# Interface substitutions in a minibinder against methylated-DNA--protein-cysteine methyltransferase

## The target and its site

The target is methylated-DNA--protein-cysteine methyltransferase, a repair protein that transfers alkyl groups from damaged DNA to one of its own cysteines. The site combines a loop near its N terminus, the end of an internal helix, and the C-terminal helix and tail.

Target sequence: MWTETESPIGPLRLVERDGALSAIEFSPYREEACPTQERQDDHPLLLETARQLAAYFAGERRDFDLPLAPVGSDFQQRVWAQLQEIGFGETASYGQVALRLGMTNAASRAVGLANGRNPIPVVIPCHRVIGANGTLTGYAGGLERKQLLLSLEQHSLF

Starting binder, 64 residues in two helices: NKTEEEVEAEIEAAFKRARKRLKKFLKENGVSKEQQEKVFKLLDRYAEWRKRFMRKKLRERRRQ

The predicted pose of the binder on its target:
Amino acid sequence: MWTETESPIGPLRLVERDGALSAIEFSPYREEACPTQERQDDHPLLLETARQLAAYFAGERRDFDLPLAPVGSDFQQRVWAQLQEIGFGETASYGQVALRLGMTNAASRAVGLANGRNPIPVVIPCHRVIGANGTLTGYAGGLERKQLLLSLEQHSLF
Amino acid sequence: NKTEEEVEAEIEAAFKRARKRLKKFLKENGVSKEQQEKVFKLLDRYAEWRKRFMRKKLRERRRQ
Repeated sequence: MWTETESPIGPLRLVERDGALSAIEFSPYREEACPTQERQDDHPLLLETARQLAAYFAGERRDFDLPLAPVGSDFQQRVWAQLQEIGFGETASYGQVALRLGMTNAASRAVGLANGRNPIPVVIPCHRVIGANGTLTGYAGGLERKQLLLSLEQHSLF
Repeated sequence: NKTEEEVEAEIEAAFKRARKRLKKFLKENGVSKEQQEKVFKLLDRYAEWRKRFMRKKLRERRRQ
């Protein structure tokens, strides 16, 4: 099932599968990412997802409590799990994530590719991964959204 | 027991401070002027969203 919710970073498409959140998509949506599932604006999990997202953007919530089922390779799943260990207002470099996976800094590019393929942005905090020198690199929703999310978490808009 | 006007003024003040800090950060990190404009457009959208969110919450509280 899927729905759409308004947010301060534009409309978000929320997708569930088998009782778990499987995707959050930034508008404008990619045509190749069109959901095969039925739109259901009153789905209980998707309503709760929208509620937690609103609380996050309002500064009332820092952590999400949602069942997640991102689809990806075993390596991608390991990367996305490590992203969830990066706390609100904190950041990690691609190399630091690679080291936490038991790899070397040489794996930083592979980590970056997996980070960019995160199907559940915001909730899985891929925006918290930055270059070793503090530079921002690619983000599926555009660098302006990444910069805003980091500003929200590090400099408090509240 | 803040009014809607007081809450909106607090939000405006917070986002004005955030805009100043963010402008300095983006300039120091060599972000292009075009990219800075995209960020500030989102920040303005966020301020308006925040005011609507709080207005809705205050109205819901009055009905309970």

All structures and binding outcomes described here come from computation, and experiments would be needed to confirm them.

In the starting model, binder helix 2 supplies most of the interface. Its Q35, K38, V39 and L42 gather around target E144, while Y46, W49 and F53 cover a largely nonpolar surface that includes target P8, A54, F57 and A58. Binder R45 and K57 form salt bridges with target E6 and E60, respectively. From helix 1, F15 reaches target L157 and L26 reaches target Q147.

Substitutions always refer to the binder. Each variant is made from, and compared with, the current lead, which is initially the starting design.

## Binder helix 2 and its surroundings

L42W weakens predicted binding. The leucine sits between target I9, E144 and R145, whereas tryptophan gives up R145 and reaches target G10. Binder V39 also loses contact with target Q147. The indole may be too bulky for this junction of loop and helix, and L42 is retained.

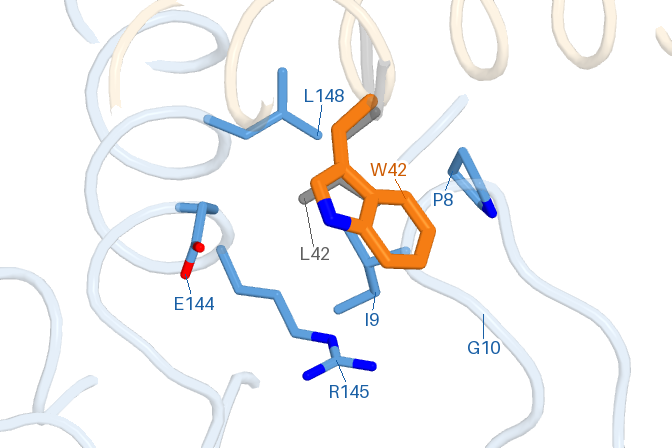
L42W near target I9, G10, E144 and R145, with the old side chain in gray, the new one in orange and target residues in blue. Only one of the repeated predictions is pictured each time, with dashes for its possible hydrogen bonds; only those that persist from model to model count as bonds in the text.

With F53Y, the modelled interface improves. The ring still lies against target A54, A58 and E60, and the added hydroxyl forms a hydrogen bond to E60. Tyrosine probably suits this spot because it covers the small nonpolar side chains while offering a donor to the neighbouring carboxylate. This variant becomes the current lead.

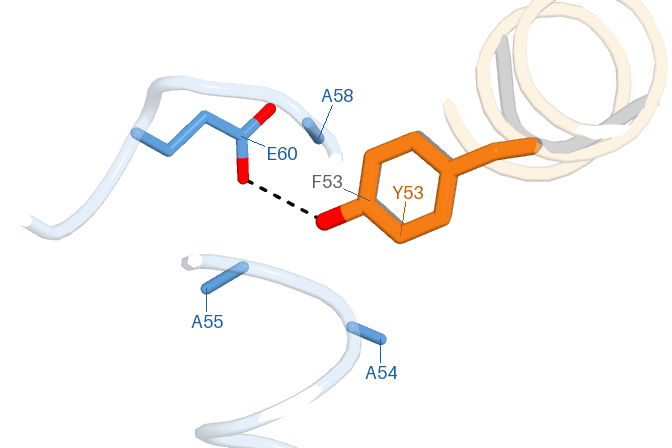
F53Y beside target A54, A55, A58 and E60.

A14V+F15D+R45F+K57R makes predicted binding much weaker and is dropped. V14 meets target F158, but D15 loses the nonpolar contact that phenylalanine makes with target L157. F45 rests on target P8 and cannot pair with target E6, although binder R52 takes up that salt bridge. R57 preserves the bridge to target E60. The changes at binder positions 15 and 45 are plausible causes, but neither is tested alone.

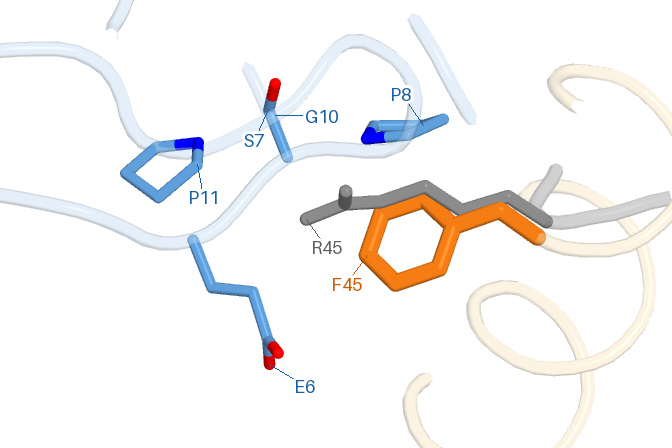
R45F with target E6, S7, P8 and G10.

Predicted binding is essentially unchanged by R21K. Arginine donates a hydrogen bond to the backbone of target H155, which the shorter lysine only brushes. That bond appears to contribute little in this setting, and the current lead keeps R21.

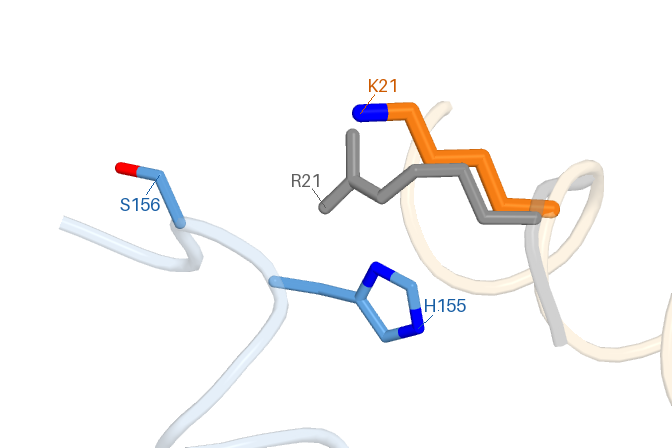
R21K next to target H155 and S156.

For A14G+L42V+Y46R+R50E, the modelled interface deteriorates sharply. The binder cannot be placed reliably, so only the former contacts can be interpreted. In the current lead, Y46 lies among target P8, F57, L148, L152 and L157 and hydrogen-bonds to the F57 backbone, an environment that seems poorly suited to a charged arginine. The variant also shortens L42, reverses the charge of a residue bonded to the backbone of target A58, and puts a flexible glycine in helix 1. None of these changes is kept.

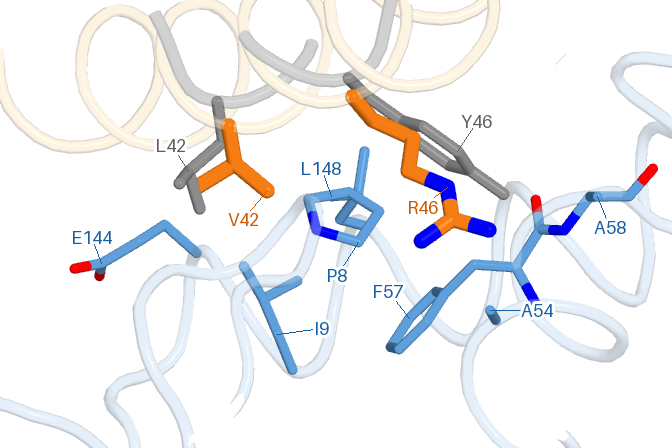
Y46R and L42V laid onto the earlier design's pose, near target P8, I9, F57, E144 and L148.

Y53H+K57Y gives weaker predicted binding. H53 contacts target A58 but lacks tyrosine's reach to target A54 and E60, and Y57 forms nothing lasting in place of the lysine's salt bridge. Both polar links to target E60 thus disappear together, which likely contributes to the result. The current lead stands.

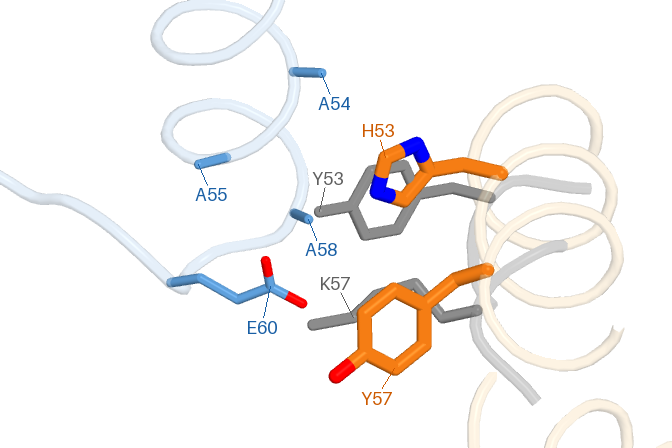
Y53H and K57Y facing target A54, A58 and E60.

## Binder helix 1 and the target's tail

A14M+N29Q strengthens predicted binding. Where alanine only grazes target L157, the longer methionine settles against target F158. Binder F15 and A18 also gain contact with F158 as R50 loses it, and binder L22 meets target L157. Position 29 has no stable contact with either side chain. Closer nonpolar packing around the tail is a reasonable explanation, although the two substitutions are not separated. Both are carried forward.

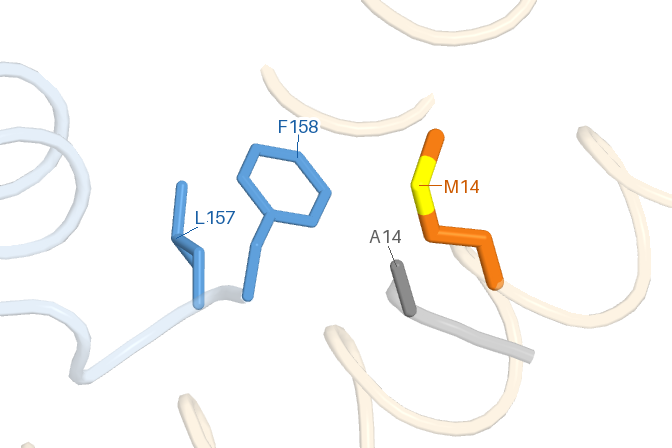
A14M beside target L157 and F158.

Predicted binding becomes much weaker with F15V+R21Q+Q35L+Y53L. V15 falls short of target F158, and Q21 loses the backbone hydrogen bond to target H155. L35 lies against target L143 and E144 but cannot reproduce glutamine's hydrogen bonds to target E144 and Q147. L53 retains only a marginal contact with target A58. Some helix 1 contacts shift as well, and with losses spread across the site, no single substitution can be blamed. The variant is set aside.

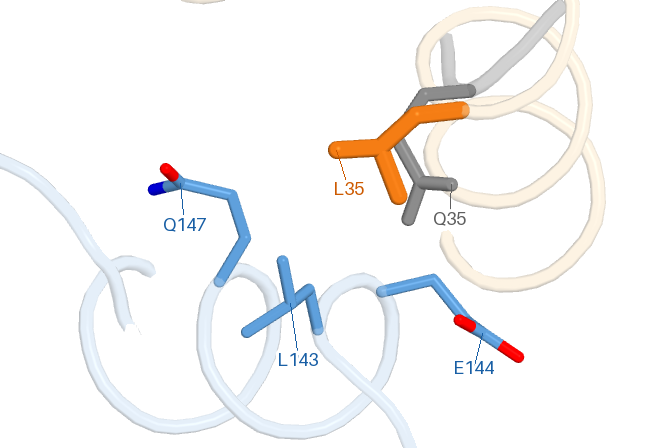
Q35L with target L143, E144 and Q147.

E8D+I11V+E37R+R55K improves the modelled interface, and all four substitutions enter the current lead. None of these binder positions contacts the target steadily, before or after. The contact gained is elsewhere, between binder F25 and target S151. An indirect effect on helix placement or overall charge is possible, but the contacts do not establish a cause.

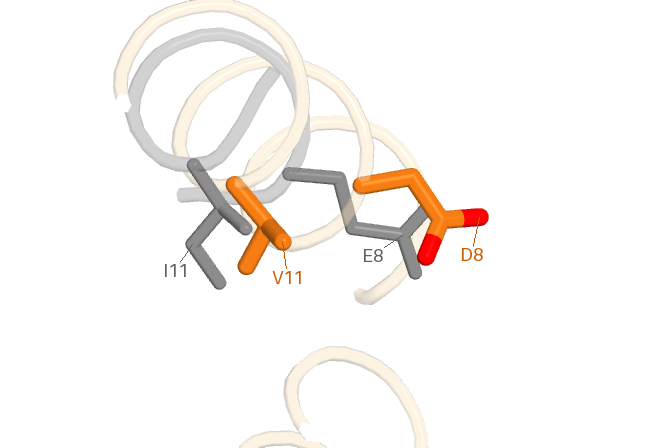
E8D and I11V on the binder, with no target residue near enough to be drawn.

Under A18L+F25H+V39I+W49I, the modelled interface deteriorates greatly. W49 spans target S7 and P8 in the loop and A54, F57 and A58 in the helix, whereas isoleucine reaches only target E6, S7 and P8. H25 loses the packing against target S151 and S156, and L18 trades target F158 for H155. I39 keeps valine's partners, but binder Q35 loses its hydrogen bond to target Q147. Removing the broad indole may be a substantial part of the cost, though it is not isolated. The current lead is retained.

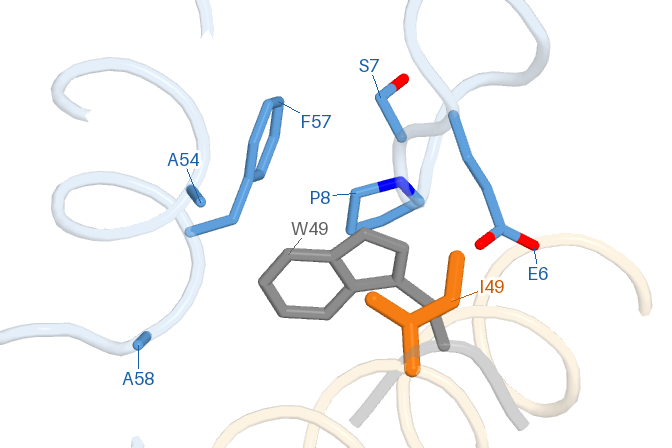
W49I among target S7, P8, A54, F57 and A58.

## The middle of binder helix 2

Q35T+L42K+W49I+K57Y leaves predicted binding far weaker and is not adopted. The model offers no dependable arrangement of the complex. In the current lead, these positions provide hydrogen bonds to target E144 and Q147, packing against target I9 and L148, the tryptophan's span from loop to helix, and the salt bridge to target E60. Disturbing them together probably removes support along much of helix 2.

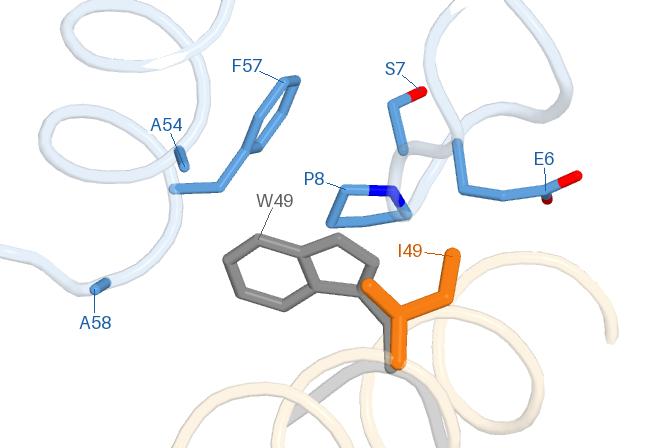
W49I superimposed on the earlier design's pose, with target S7, P8, A54, F57 and A58.

The modelled interface also deteriorates severely with M14Y+L42D+R45D+R50L. D42 only skims target P8 and E144, and D45 loses the salt bridge to target E6. Both aspartates bring negative charge toward target glutamates, so repulsion may add to the lost contacts. Y14 hardly engages the tail, while L50 touches target A58 and F158 but forfeits a hydrogen bond to the backbone of target F57. Binder A18, L22 and F25 lose contacts too, and the variant is discarded.

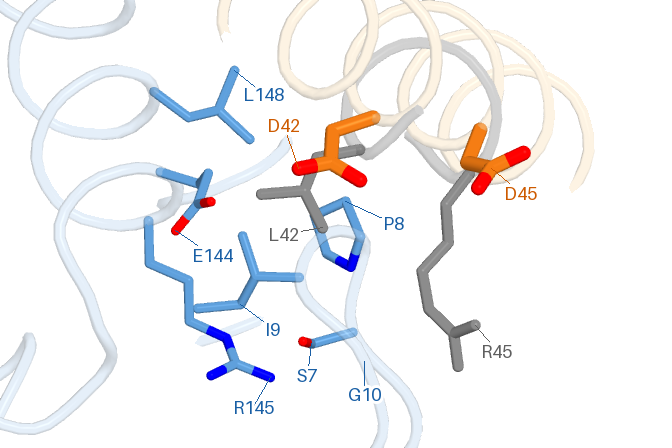
L42D and R45D near target P8, I9, G10, E144 and R145.

With V39S+A47K, predicted binding is weaker. Serine replaces valine's packing against target E144 and Q147 with a hydrogen bond to Q147. Meanwhile, binder Q35 loses its own bond to that residue, and F25 comes away from target S151 and S156. Position 47 makes no lasting contact in either design, though an indirect effect cannot be excluded. The new hydrogen bond apparently fails to offset the losses, and neither substitution is kept.

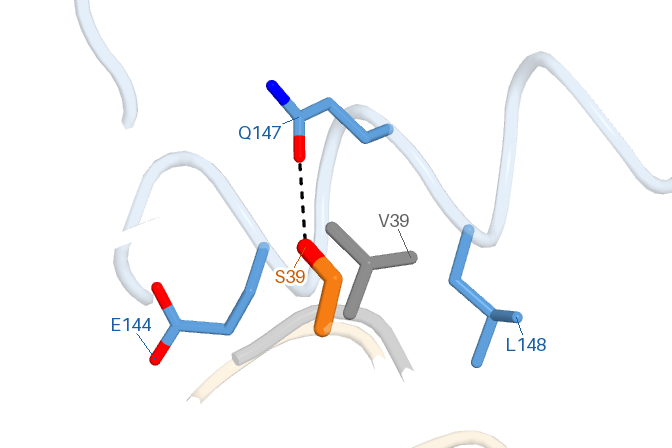
V39S beside target E144, Q147 and L148.

L42K alone makes predicted binding much weaker. Lysine remains against target E144 and R145 but loses the nonpolar partners I9 and L148, and its positive charge lies close to that of R145. The nearby glutamate does not appear to compensate. Together with the tryptophan result, this suggests that binder position 42 needs a hydrophobic side chain of moderate size. Leucine stays.

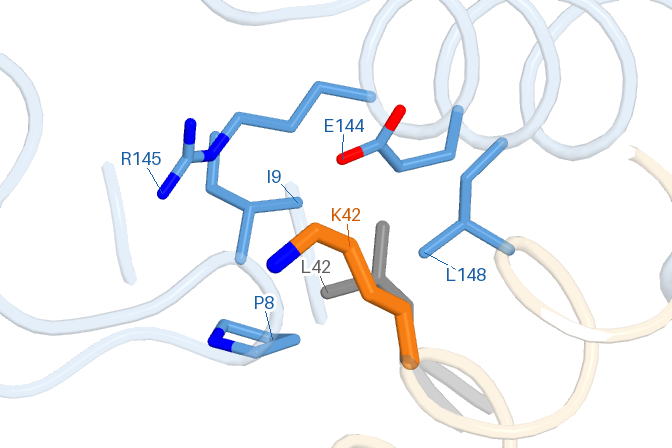
L42K among target I9, E144, R145 and L148.

R21Q+K38H+L42R+Y46E causes a large deterioration of the modelled interface and is rejected. No trustworthy placement emerges from which to read new contacts. By analogy with lysine, R42 may be repelled by target R145, while E46 would put a carboxylate where an aromatic ring meets target P8, F57, L148 and F158. The contributions of R21Q and K38H remain unknown.

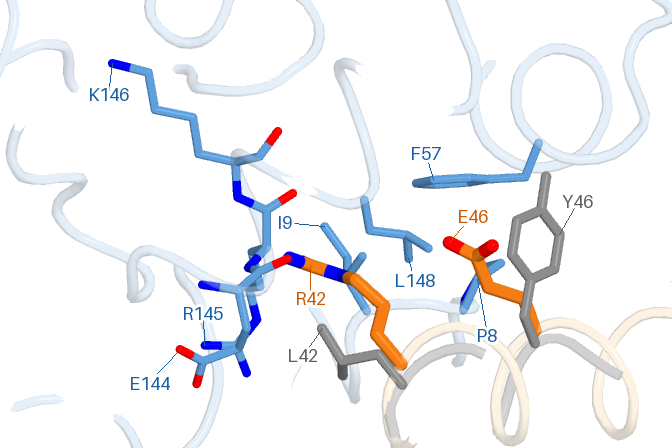
Y46E and L42R laid onto the earlier design's pose, near target P8, I9, F57, R145 and L148.

## Along the target's C-terminal helix and tail

L22I weakens predicted binding. Leucine rests on target L157, whereas isoleucine contacts target S151. Binder F15 and A18 lose target F158, and F25 loses S151. In exchange, binder R50 reaches F158 and R21 bonds to the backbone of target S156. Because the two side chains are isomers, shape is the likely issue: branching nearer the backbone may alter how the tail lies against helix 1. The current lead keeps L22.

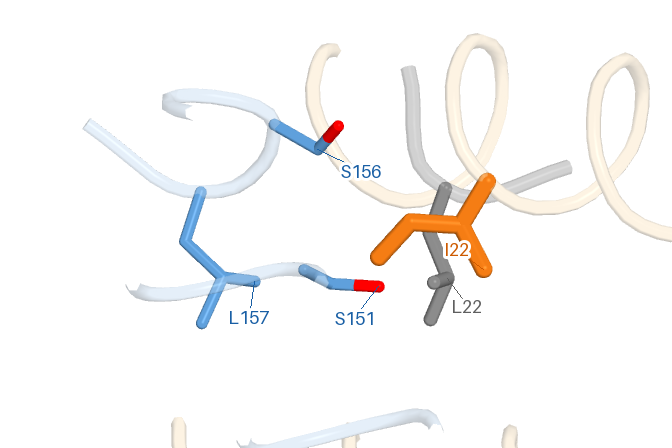
L22I with target S151, S156 and L157.

The modelled interface deteriorates with R21K+V39A, so neither change is carried forward. In the current lead, R21 hydrogen-bonds to the backbone of target F158, but lysine makes only glancing contact with the tail. Alanine scarcely reaches target E144 and Q147, binder Q35 loses its bond to Q147, and L42 loses target L148. The earlier neutral result for R21K points toward V39A, although arginine has a different partner in that earlier design and could matter more here.

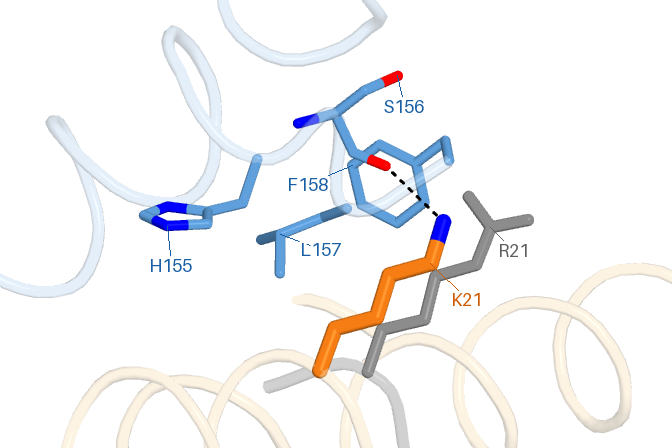
R21K alongside target H155, S156, L157 and F158.

For Q35F+R50F, predicted binding is far weaker. F35 touches target E144 but cannot form glutamine's hydrogen bonds to target E144 and Q147. F50 has no stable partner, whereas arginine bonds to the backbone of target F57 and rests on target A58. Binder F25 also loses target S156. Added aromatic surface seems a poor exchange for these polar contacts, and the current lead is unchanged.

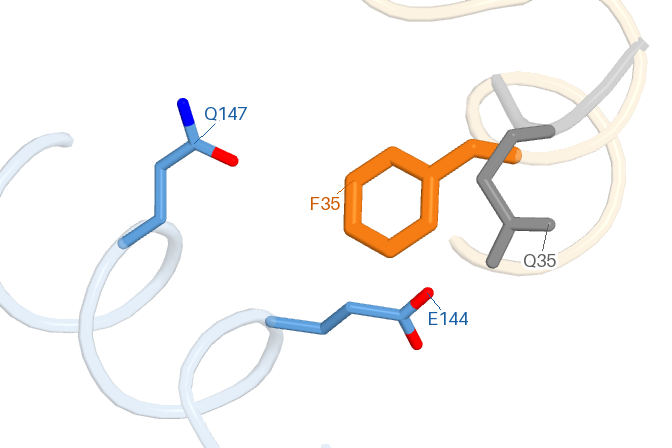
Q35F near target E144 and Q147, with the old binder laid onto the new pose.

L22V+Q35H+V39I+K57L greatly weakens predicted binding and is not retained. V22 contacts target S156 in place of L157, H35 only brushes target E144, and L57 cannot form the salt bridge to target E60. I39 preserves valine's contacts. Binder R21 gains backbone hydrogen bonds along the tail and R50 reaches target F158, but A18 and F25 lose packing. The outcome plausibly reflects several losses acting together.

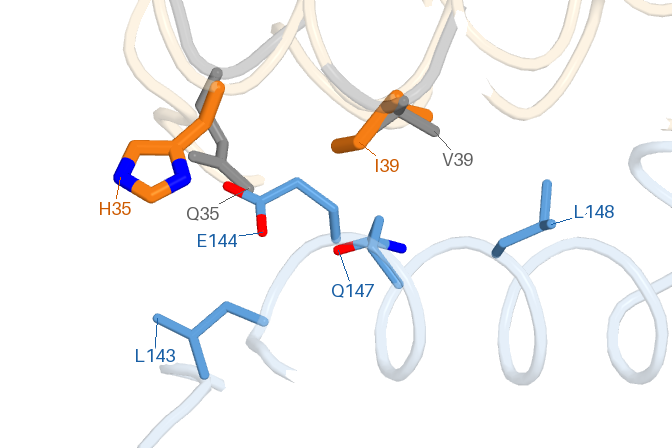
V39I and Q35H with target L143, E144, Q147 and L148.

## The interface as a whole

The best design overall carries E8D+I11V+A14M+N29Q+E37R+F53Y+R55K. Its predicted binding is much stronger than that of the starting design, and its interface is modelled with confidence.

Final sequence: NKTEEEVDAEVEAMFKRARKRLKKFLKEQGVSKEQQRKVFKLLDRYAEWRKRYMKKKLRERRRQ

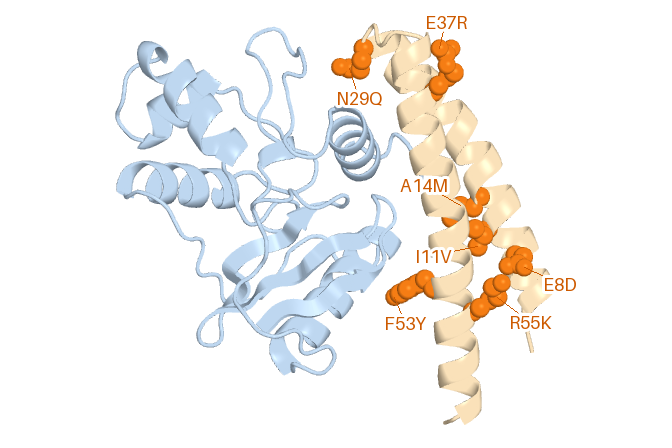
The whole final complex, with the target in pale blue, the binder in pale orange and side chains that differ from the start as orange spheres.

The predictions favor a nonpolar centre on binder helix 2. L42 fits between target I9 and the C-terminal helix, Y46 lies among target P8, F57, L148 and F158, and W49 links the target's N-terminal loop to its A54–A58 surface. Beside them, V39 supplies compact packing against target E144 and Q147. On helix 1, the favored arrangement lines the target's tail with the hydrophobic M14, F15, A18, L22 and F25.

Around this centre, the models favor matched polar groups: an amide at binder position 35 for target E144 and Q147, positive side chains at 45 and 57 for target E6 and E60, a donor at 50 for the target backbone, and tyrosine at 53 for both packing and a hydrogen bond to target E60. Single substitutions directly support L22, L42 and Y53, while the other preferences are inferred from contacts and combined variants.

The predictions argue against positive charge or excess bulk at binder position 42 and against branching near the backbone at 22. Less directly, they disfavor acidic residues at 42 and 45, charge at 46, smaller side chains at 15, 39 and 49, and replacing the surrounding hydrogen bonds and salt bridges with nonpolar surface.